# Antibody recognition of an Acinetobacter Sel1 repeat protein

The site on this Sel1 repeat family protein from Acinetobacter is a largely helical surface where aromatic and aliphatic side chains lie among acids, bases and amides. A binder has to cover the nonpolar patches while giving nearby polar groups partners to replace the water they lose. Here the binder is an antibody Fv, numbered sequentially along each chain. All structures and binding effects are computed, not measured.

Target sequence: MDKQRVFFCGNYLIEKREKSQIKKNAKAGDVKSMLDLARYYYANKKIKKTIKYADLAALRQGSYTQYEVGIFYFQLEIHYKAVFWLTIAAKNGDLDAIEDIKSIYNINLNFSNNFKDAA

Starting design: VH: QVQLQQSGAELARPGASVKLSCKASGYTFTDYPMQWLKQRPGQGLEWIGAIDVDDGSTKFTQKFKDKATLTADKSSTTAYMQLSSLASEDSAVYYCARPSRFWLNYRYWGQGTTLTVSS VL: QAVVTQESALTTSPGETVTLTCRSSTGAITTSNYANWVQEKPDHLFTGLIGGTSRRSPGVPARFSGSLIGDKAALIITGAQTEDEAIYFCALLYNNVWVFGGGTKLTVL

In silico complex, binder last:
């Protein structure tokens, strides 16, 4: 019988007893679980694992996840990773990524609109 | 770009129920909980509750536990809030909002739905 | 339930530094409260300025900063501008429930 999941994404809601199941879900490709693990490991001062799961999430899902991971790295002041993921998100059509990479890093990205509709 | 589009203004009588909607776009709907807030005229914001749109679990401020019901439809990426047993104090503007994943910035807001309860 | 308390109103002048504070009835505010600052301008225009105590949203001017000062959370506006005239809400997370303060009306003259 399914336990009702504790409602909240993020490090303050992943209890130690939940970590094993969240890791299994991440190994099965669940991006939400990857993002939750990244936050969990950051709160536990495990920066290498934080980066591992944040990068994994951005690799596995579309432009909005790439954008949020890019902003996460910006807020952590890991600027080379922020620029990397914001550039990827922008190339994949995320308009907030285009705007933010310009406003934060003064980088102008001019793309053909034919990539916007890849689906 | 994340957009939260709320349903139009509602006029209701005391004792009735109303169902408000919040259509989300620009991100993976099931990866982020949706939150609901209330603002009466000339007053501050009150947090009503949130729904994990993936599994349907909810959390409420105690005041709203018996007033509000939160649901979501994954196929239409729409969250709903039903308000029951309406009274004059339920007249307010109601917002959906979706905080960011990592630091819970209240970054994304719907435009608000005005509910007027009058006899 | 916890009560979040803010100054009801503050007045400042362009170029001045102003500090808005946020206090929790349950004790000292910590990073576990994920303190948020939200700006409301006319016609219900909400802008999330700060989350997680000190993390500025993209596009928010650098003059806005957040921190913990003593037992309180603080929003500091360094070099206030006339467009900063607004209502500022603090929100604190308690055990998966958000509690908003009453808001501070900032006047810039």
């Amino acid at each position: 019988m399914d336990k009702q999941r504790v409602f909240f994404c993020g490090n303050y809601l992943i209890e130690k007893r939940e970590k094993s199941q969240i890791k299994k879900n991440a190994k099965a490709g669940d991006v939400k679980s990857m993002l939750d693990l990244a936050r969990y490991y950051y709160a536990n001062k495990k920066i290498k694992k934080t980066i591992k799961y944040a990068d994994l999430a951005a690799l596995r899902q579309g432009s909005y996840t790439q954008y949020e991971v890019g902003i996460f790295y910006f807020q952590l002041e890991i600027h080379y990773k922020a620029v990397f993921w914001l550039t990827i998100a922008a190339k994949n059509g995320d308009l907030d990524a285009i705007e933010d990479i310009k406003s934060i890093y003064n980088i102008n990205l001019n793309f053909s609109n034919n990539f916007k509709d890849a689906a | 770009q994340v957009q939260l589009q709320q349903s139009g203004a509602e006029l209701a009588r005391p004792g009735a129920s109303v169902k408000l909607s919040c259509k989300a776009s620009g991100y993976t709907f099931t990866d982020y909980p949706m939150q609901w807030l209330k603002q009466r005229p000339g007053q501050g914001l009150e947090w009503i509750g949130a729904i994990d749109v993936d599994d349907g679990s909810t959390k409420f401020t105690q005041k709203f536990k018996d007033k509000a019901t939160l649901t979501a439809d994954k196929s239409s990426t729409t969250a709903y809030m039903q308000l029951s047993s309406l009274a004059s104090e339920d007249s307010a503007v109601y917002y959906c909002a979706r905080p960011s994943r990592f630091w819970l910035n209240y970054r994304y807001w719907g435009q608000g739905t005005t509910l007027t309860v009058s006899s | 339930q916890a009560v979040v308390t803010q100054e009801s109103a503050l007045t400042t002048s362009p170029g001045e530094t102003v500090t808005l504070t946020c206090r929790s009835s349950t004790g000292a505010i910590t990073t576990s409260n994920y303190a948020n600052w939200v700006q409301e301008k006319p016609d219900h225009l909400f802008t999330g300025l700060i989350g997680g105590t000190s993390r500025r949203s993209p596009g928010v001017p650098a003059r806005f900063s957040g921190s913990l000062i003593g037992d309180k959370a603080a929003l500091i506006i360094t070099g206030a501008q006339t467009e900063d005239e607004a209502i500022y809400f603090c929100a604190l997370l308690y055990n998966n429930v958000w509690v908003f303060g009453g808001g501070t009306k900032l006047t810039v003259l």

At the start, heavy-chain CDR-H3 spans the target helices, meeting L35, Y42, Y64, F72 and Q75. CDR-H1 lies against target Y64, two CDR-H2 aspartates pair with target K32, and light-chain CDR-L2 reaches target Y42, I71 and Q75. Each variant is built on and compared with the reference, the best design up to that point.

## 1. Heavy-chain T58Q

According to the structural model, heavy-chain T58Q leaves predicted binding essentially unaffected. This CDR-H2 threonine only grazes target Q4, and the longer glutamine finds no lasting partner, so little is lost or gained. The starting design remains the reference.

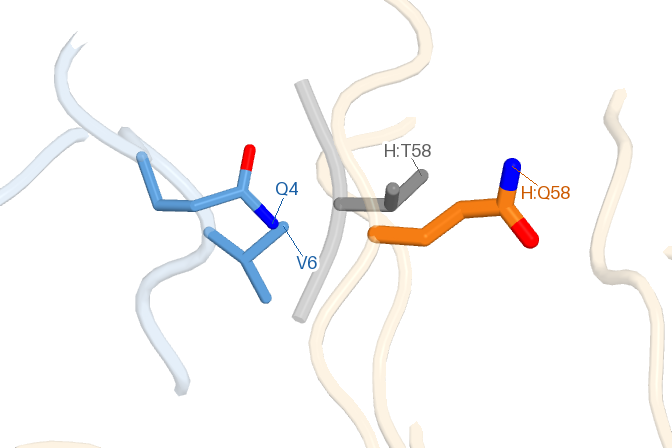
Heavy-chain T58Q is shown beside target Q4 and V6, with the old side chain gray, the new one orange and target residues blue. Dashes in these pictures mark polar contacts in a single prediction; the text counts only contacts that most of the models share.

## 2. Heavy-chain W103H and N105S

Per the model, heavy-chain W103H with N105S probably lowers affinity sharply. In CDR-H3, W103 rests against target Y42, F72 and Q75 and hydrogen-bonds to Q75, while N105 has no consistent contact. The variant cannot be placed reliably on the target and is dropped. A smaller, more polar ring may cover this aromatic patch poorly, but the two mutations are not separated.

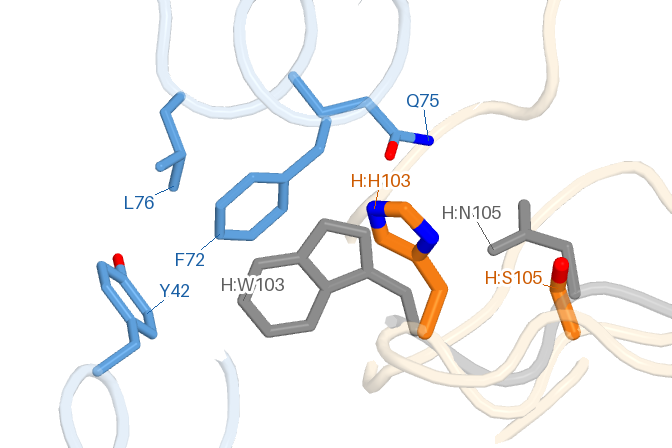
Heavy-chain W103H and N105S are overlaid on the reference pose near target Y42, F72, Q75 and L76.

## 3. Heavy-chain W103F

Taken alone, heavy-chain W103F is predicted to bind the target more tightly than the reference. Phenylalanine keeps the packing against target Y42, F72 and Q75 and adds L76. The tryptophan's hydrogen bond to target Q75 disappears, as does one from heavy-chain Y108 to target Y64. The fit of a compact nonpolar ring seems to outweigh those bonds. W103F is carried forward.

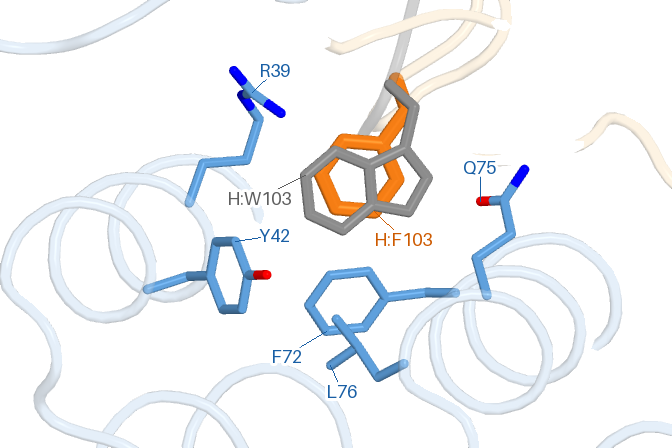
Heavy-chain W103F is shown among target R39, Y42, F72, Q75 and L76.

## 4. Heavy-chain Y27S

Heavy-chain Y27S registers a fall in predicted affinity. Both residues at this CDR-H1 position touch target Y64. However, hydrogen bonds from heavy-chain Q1 to target D96 and from heavy-chain R98 to target Y64 are lost, while others form to target Q75 and N11. The tyrosine ring may help organize its neighbors in a way serine cannot. Heavy-chain Y27 stays.

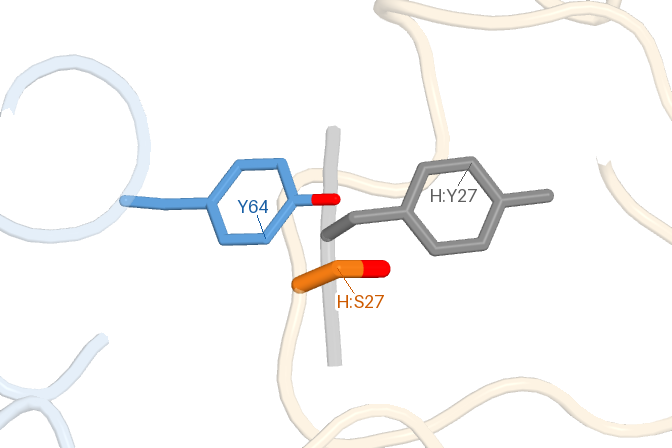
Heavy-chain Y27S is shown next to target Y64.

## 5. Heavy-chain R98K

The prediction classes heavy-chain R98K as affinity-enhancing. At the base of CDR-H3, the reference arginine hydrogen-bonds to target Y64. Lysine preserves that bond and the positive charge, and also packs against the tyrosine. Its slimmer, flexible side chain may settle more easily beside the ring. R98K joins W103F in the reference.

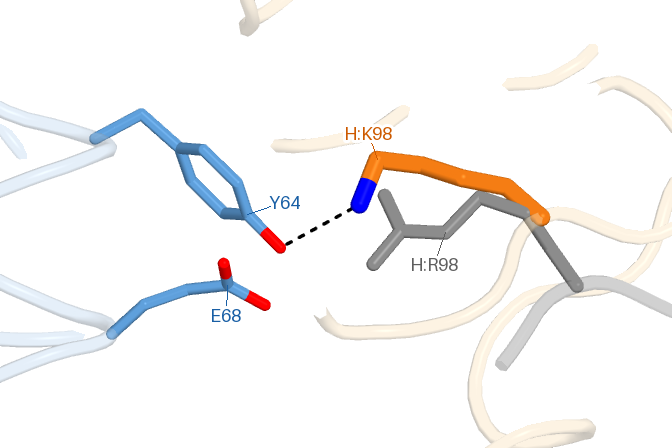
Heavy-chain R98K is shown with target Y64 and E68.

## 6. Light-chain N96D

According to the structural model, light-chain N96D makes no appreciable difference to predicted binding. The CDR-L3 asparagine merely brushes target N11, and aspartate holds no contact, although light-chain W98 now meets target C9. The added charge seems to lack a partner at this edge of the site. The mutation is not kept.

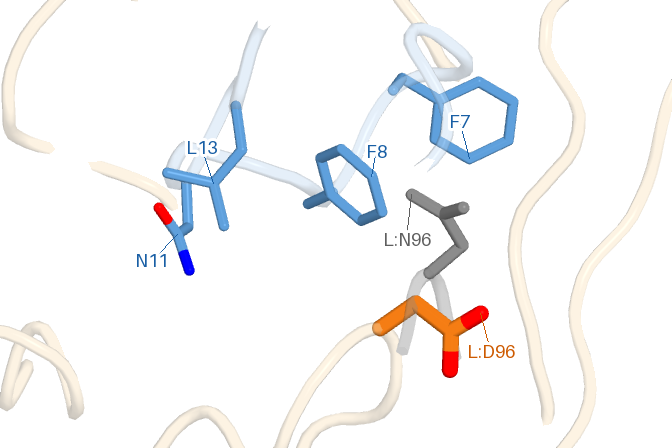
Light-chain N96D is shown near target F7, F8, N11 and L13.

## 7. Heavy-chain S100L and light-chain R55K

Per the model, heavy-chain S100L with light-chain R55K probably boosts affinity. In CDR-H3, serine only skims target E68, whereas leucine lightly touches target Y64, E68, I71 and Q75. In CDR-L2, lysine retains arginine's packing on target Q75 and the hydrogen bond to its backbone, but gives up the bond to target Y42.

Neighbors adjust too. Heavy-chain Y32 switches its hydrogen bond from target E68 to T65, and heavy-chain R101 bonds to the backbone of target K32. Heavy-chain F102 gains packing on target V69 while losing a backbone bond to target R39. The gain may come from a better-seated CDR-H3, though neither mutation can be credited alone. Both are carried forward.

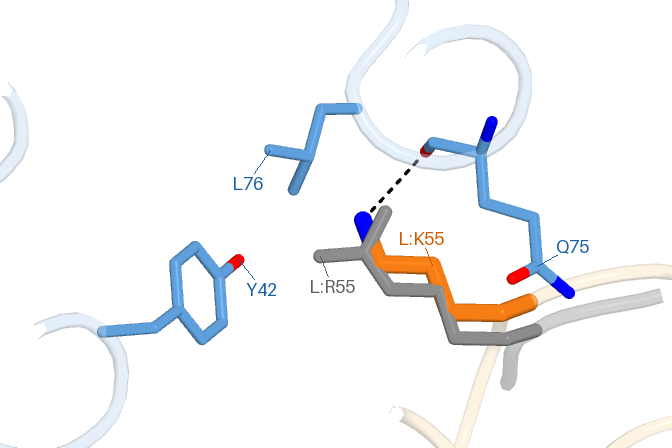
Light-chain R55K is shown beside target Y42, Q75 and L76.

## 8. Heavy-chain F103E

On its own, heavy-chain F103E is expected to bind far less tightly than the reference. The ring's packing against target Y42, F72, Q75 and L76 gives way to a hydrogen bond with Y42. The antibody shifts, and heavy-chain D52 loses its salt bridge to target K32. A carboxylate is costly to strip of water and probably a poor match for this largely nonpolar patch. Phenylalanine stays.

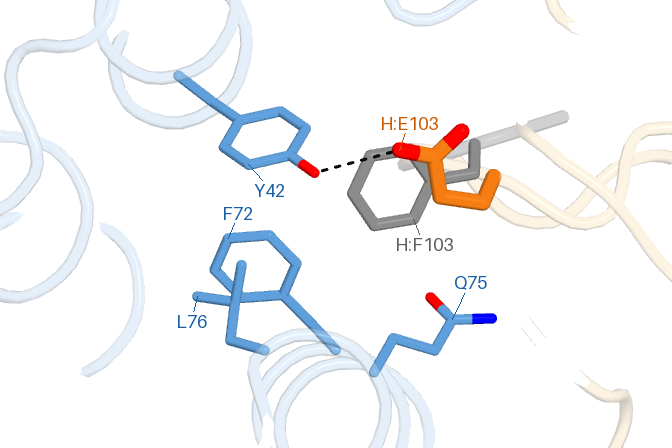
Heavy-chain F103E is shown against target Y42, F72, Q75 and L76.

## 9. Heavy-chain G26V

Predicted affinity is about flat for heavy-chain G26V. In CDR-H1, valine turns glycine's glancing contact with target Y64 into packing, and heavy-chain L104 settles against target G10. These contacts do not explain the lack of benefit. The reference is unchanged.

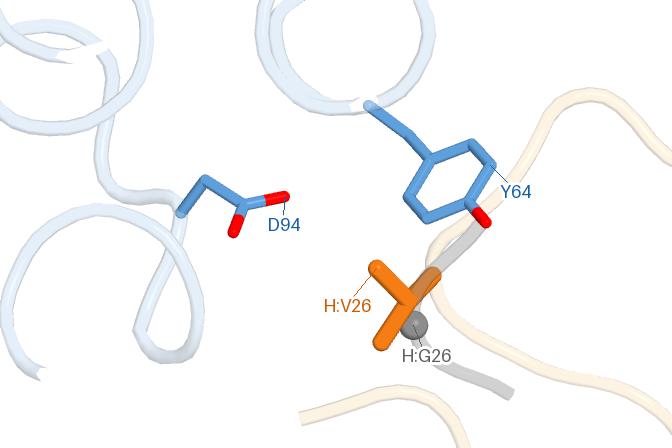
Heavy-chain G26V is shown near target Y64 and D94.

## 10. Heavy-chain K98R and F103W

Heavy-chain K98R with F103W is computed to be strongly affinity-reducing. Both restore starting residues in CDR-H3. Arginine keeps the hydrogen bond to target Y64 but loses the packing there, along with the salt bridge that lysine makes to target E68 in the current reference. Tryptophan touches target R39 in place of L76, and heavy-chain D54 loses its salt bridge to target K32. The result agrees with variants 3 and 5, although each reversal's share is unknown. Neither is adopted.

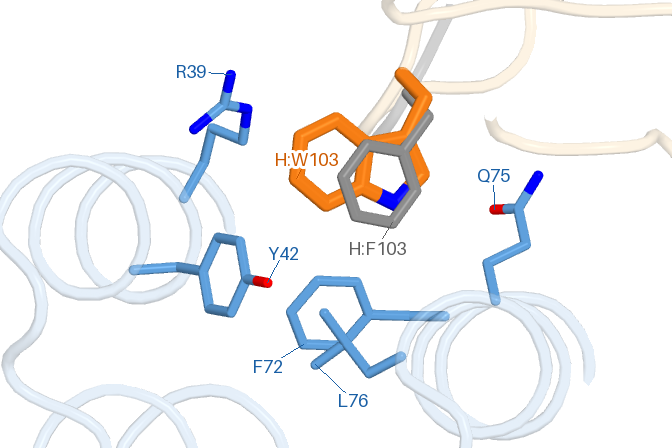
Heavy-chain F103W is shown among target R39, Y42, F72, Q75 and L76.

## 11. Heavy-chain D52G and F102G

According to the structural model, heavy-chain D52G with F102G greatly decreases predicted binding. In CDR-H2, D52 packs against target F8 and pairs with target K32. In CDR-H3, F102 covers a hydrophobic cluster of target L35, A38, V69 and F72. With both side chains removed, no dependable binding orientation emerges. Lost charge pairing, lost packing and looser loops could all contribute. The variant is discarded.

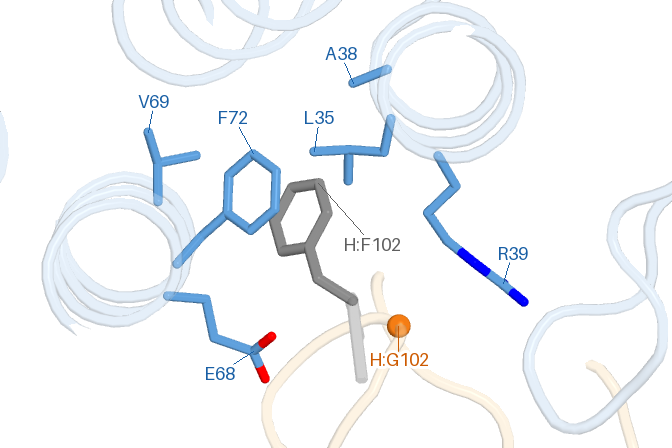
Heavy-chain F102G is overlaid on the reference pose beside target L35, A38, R39, E68, V69 and F72.

## 12. Heavy-chain L100G and light-chain K55R

Per the model, heavy-chain L100G with light-chain K55R probably lowers affinity by a wide margin. Of leucine's light contacts, glycine retains only target E68. Arginine recovers its hydrogen bond to target Y42, but heavy-chain K98 loses its salt bridge to target E68, and heavy-chain Y32 its bond to target T65. Leucine may support the shape of CDR-H3, yet the same two positions change together as in variant 7, so their roles remain entangled. The reference stands.

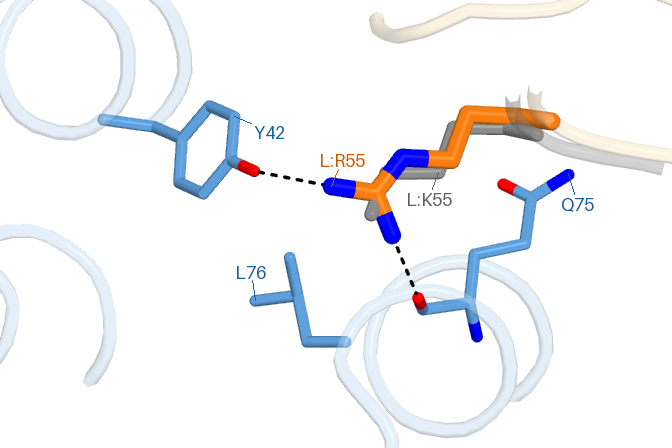
Light-chain K55R is shown beside target Y42, Q75 and L76.

## 13. Heavy-chain A50S and L104P

Taken together, heavy-chain A50S and L104P give a variant predicted to bind much less tightly than the reference. In CDR-H2, serine brushes target N11, where alanine has no stable contact. In CDR-H3, proline trades leucine's faint contacts with target G10 and R39 for one with Q75. The antibody moves, losing hydrogen bonds to target T65 and the K32 backbone. Proline's restricted backbone could distort the loop, though serine may also contribute. Neither mutation is kept.

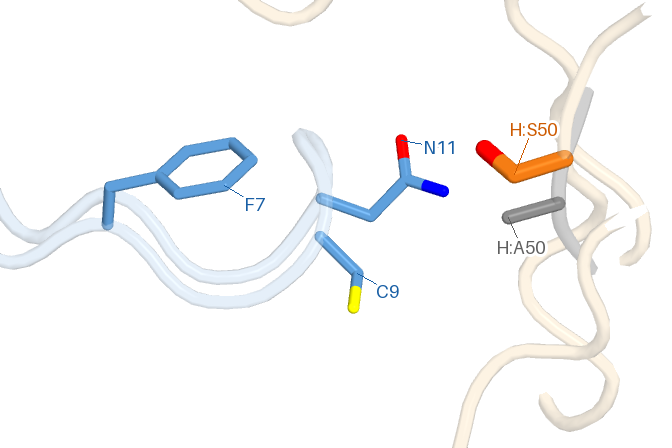
Heavy-chain A50S is shown near target F7, C9 and N11.

## 14. Heavy-chain D54A and L104M

Modelled affinity goes down for heavy-chain D54A with L104M. Alanine removes the CDR-H2 aspartate's packing and salt bridge with target K32. Methionine in CDR-H3 grazes target Q75 instead of G10 and R39, and heavy-chain R101 loses its bond to the target K32 backbone. A weaker hold on that lysine is a plausible cause, but the pair does not isolate it. The variant is set aside.

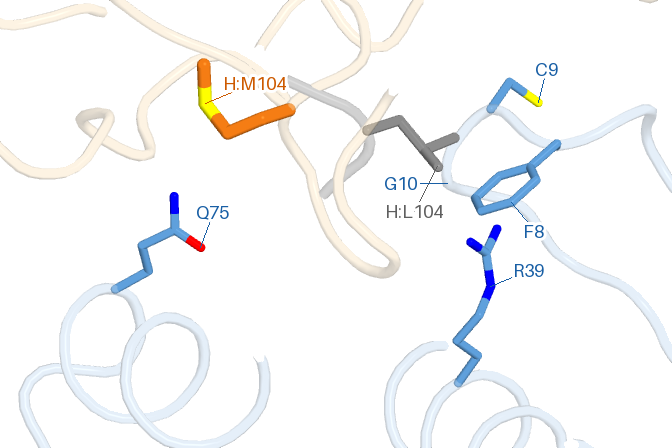
Heavy-chain L104M is shown with target F8, C9, G10, R39 and Q75.

## 15. Light-chain P58L and L93F

The prediction classes light-chain P58L with L93F as strongly affinity-reducing. In CDR-L2, leucine keeps proline's contacts with target I71 and D100 and adds F74 and I104. In CDR-L3, phenylalanine presses against target N11, which leucine only skims. These local gains do not explain the decline. The larger side chains may unsettle the heavy chain, whose Y32, R101 and F102 lose contacts with target T65, K32 and V69, respectively. Neither mutation is retained.

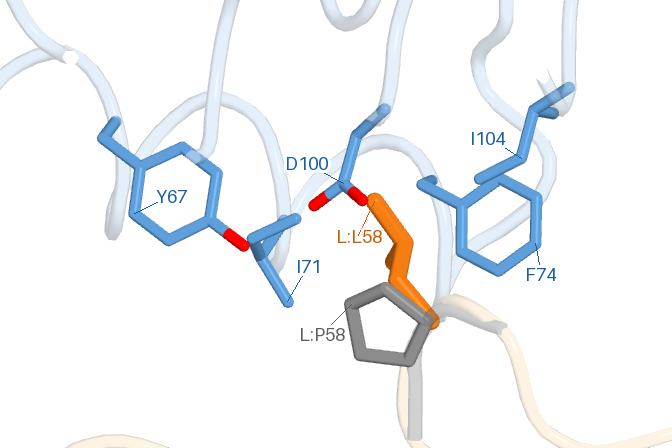
Light-chain P58L is shown among target Y67, I71, F74, D100 and I104.

## The resulting design and the target's preferences

The best design is variant 7, which carries heavy-chain R98K, S100L and W103F with light-chain R55K. It is predicted to bind far better than the start, and its interface is modelled with confidence.

Final design: VH: QVQLQQSGAELARPGASVKLSCKASGYTFTDYPMQWLKQRPGQGLEWIGAIDVDDGSTKFTQKFKDKATLTADKSSTTAYMQLSSLASEDSAVYYCAKPLRFFLNYRYWGQGTTLTVSS VL: QAVVTQESALTTSPGETVTLTCRSSTGAITTSNYANWVQEKPDHLFTGLIGGTSKRSPGVPARFSGSLIGDKAALIITGAQTEDEAIYFCALLYNNVWVFGGGTKLTVL

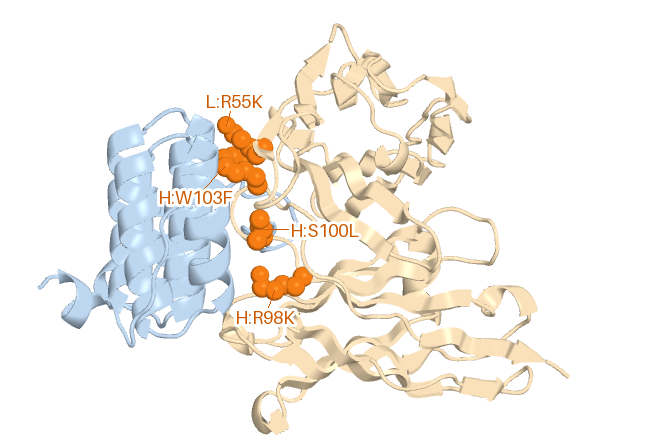
The whole final complex is shown with the target pale blue, the binder pale orange and side chains that differ from the start as orange spheres.

The predictions favor a nonpolar center in CDR-H3. Heavy-chain F102 covers target L35, A38, V69 and F72, while heavy-chain F103 covers target Y42, F72, Q75 and L76. Single mutations support three heavy-chain choices: phenylalanine over tryptophan or glutamate at 103, lysine over arginine at 98, and tyrosine over serine at 27, the last two beside target Y64. Heavy-chain L100 and light-chain K55 are supported only as a pair.

Around that center, the favored design matches charges. Heavy-chain D52 and D54 pair with target K32, and heavy-chain K98, R101 and R107 pair with target E68, D36 and D100, respectively. The aspartates are tested only in double mutants, and those two arginines not at all.

The predictions argue against an acid at heavy-chain 103 and, less directly, against histidine there, glycine or proline substitutions in the middle of CDR-H3, and enlarging light-chain 58 and 93 together. The peripheral mutations tried at heavy-chain 26 and 58 and light-chain 96 make little difference. Overall, the predictions favor well-fitted phenyl rings and intact charge pairs over simply adding contacts.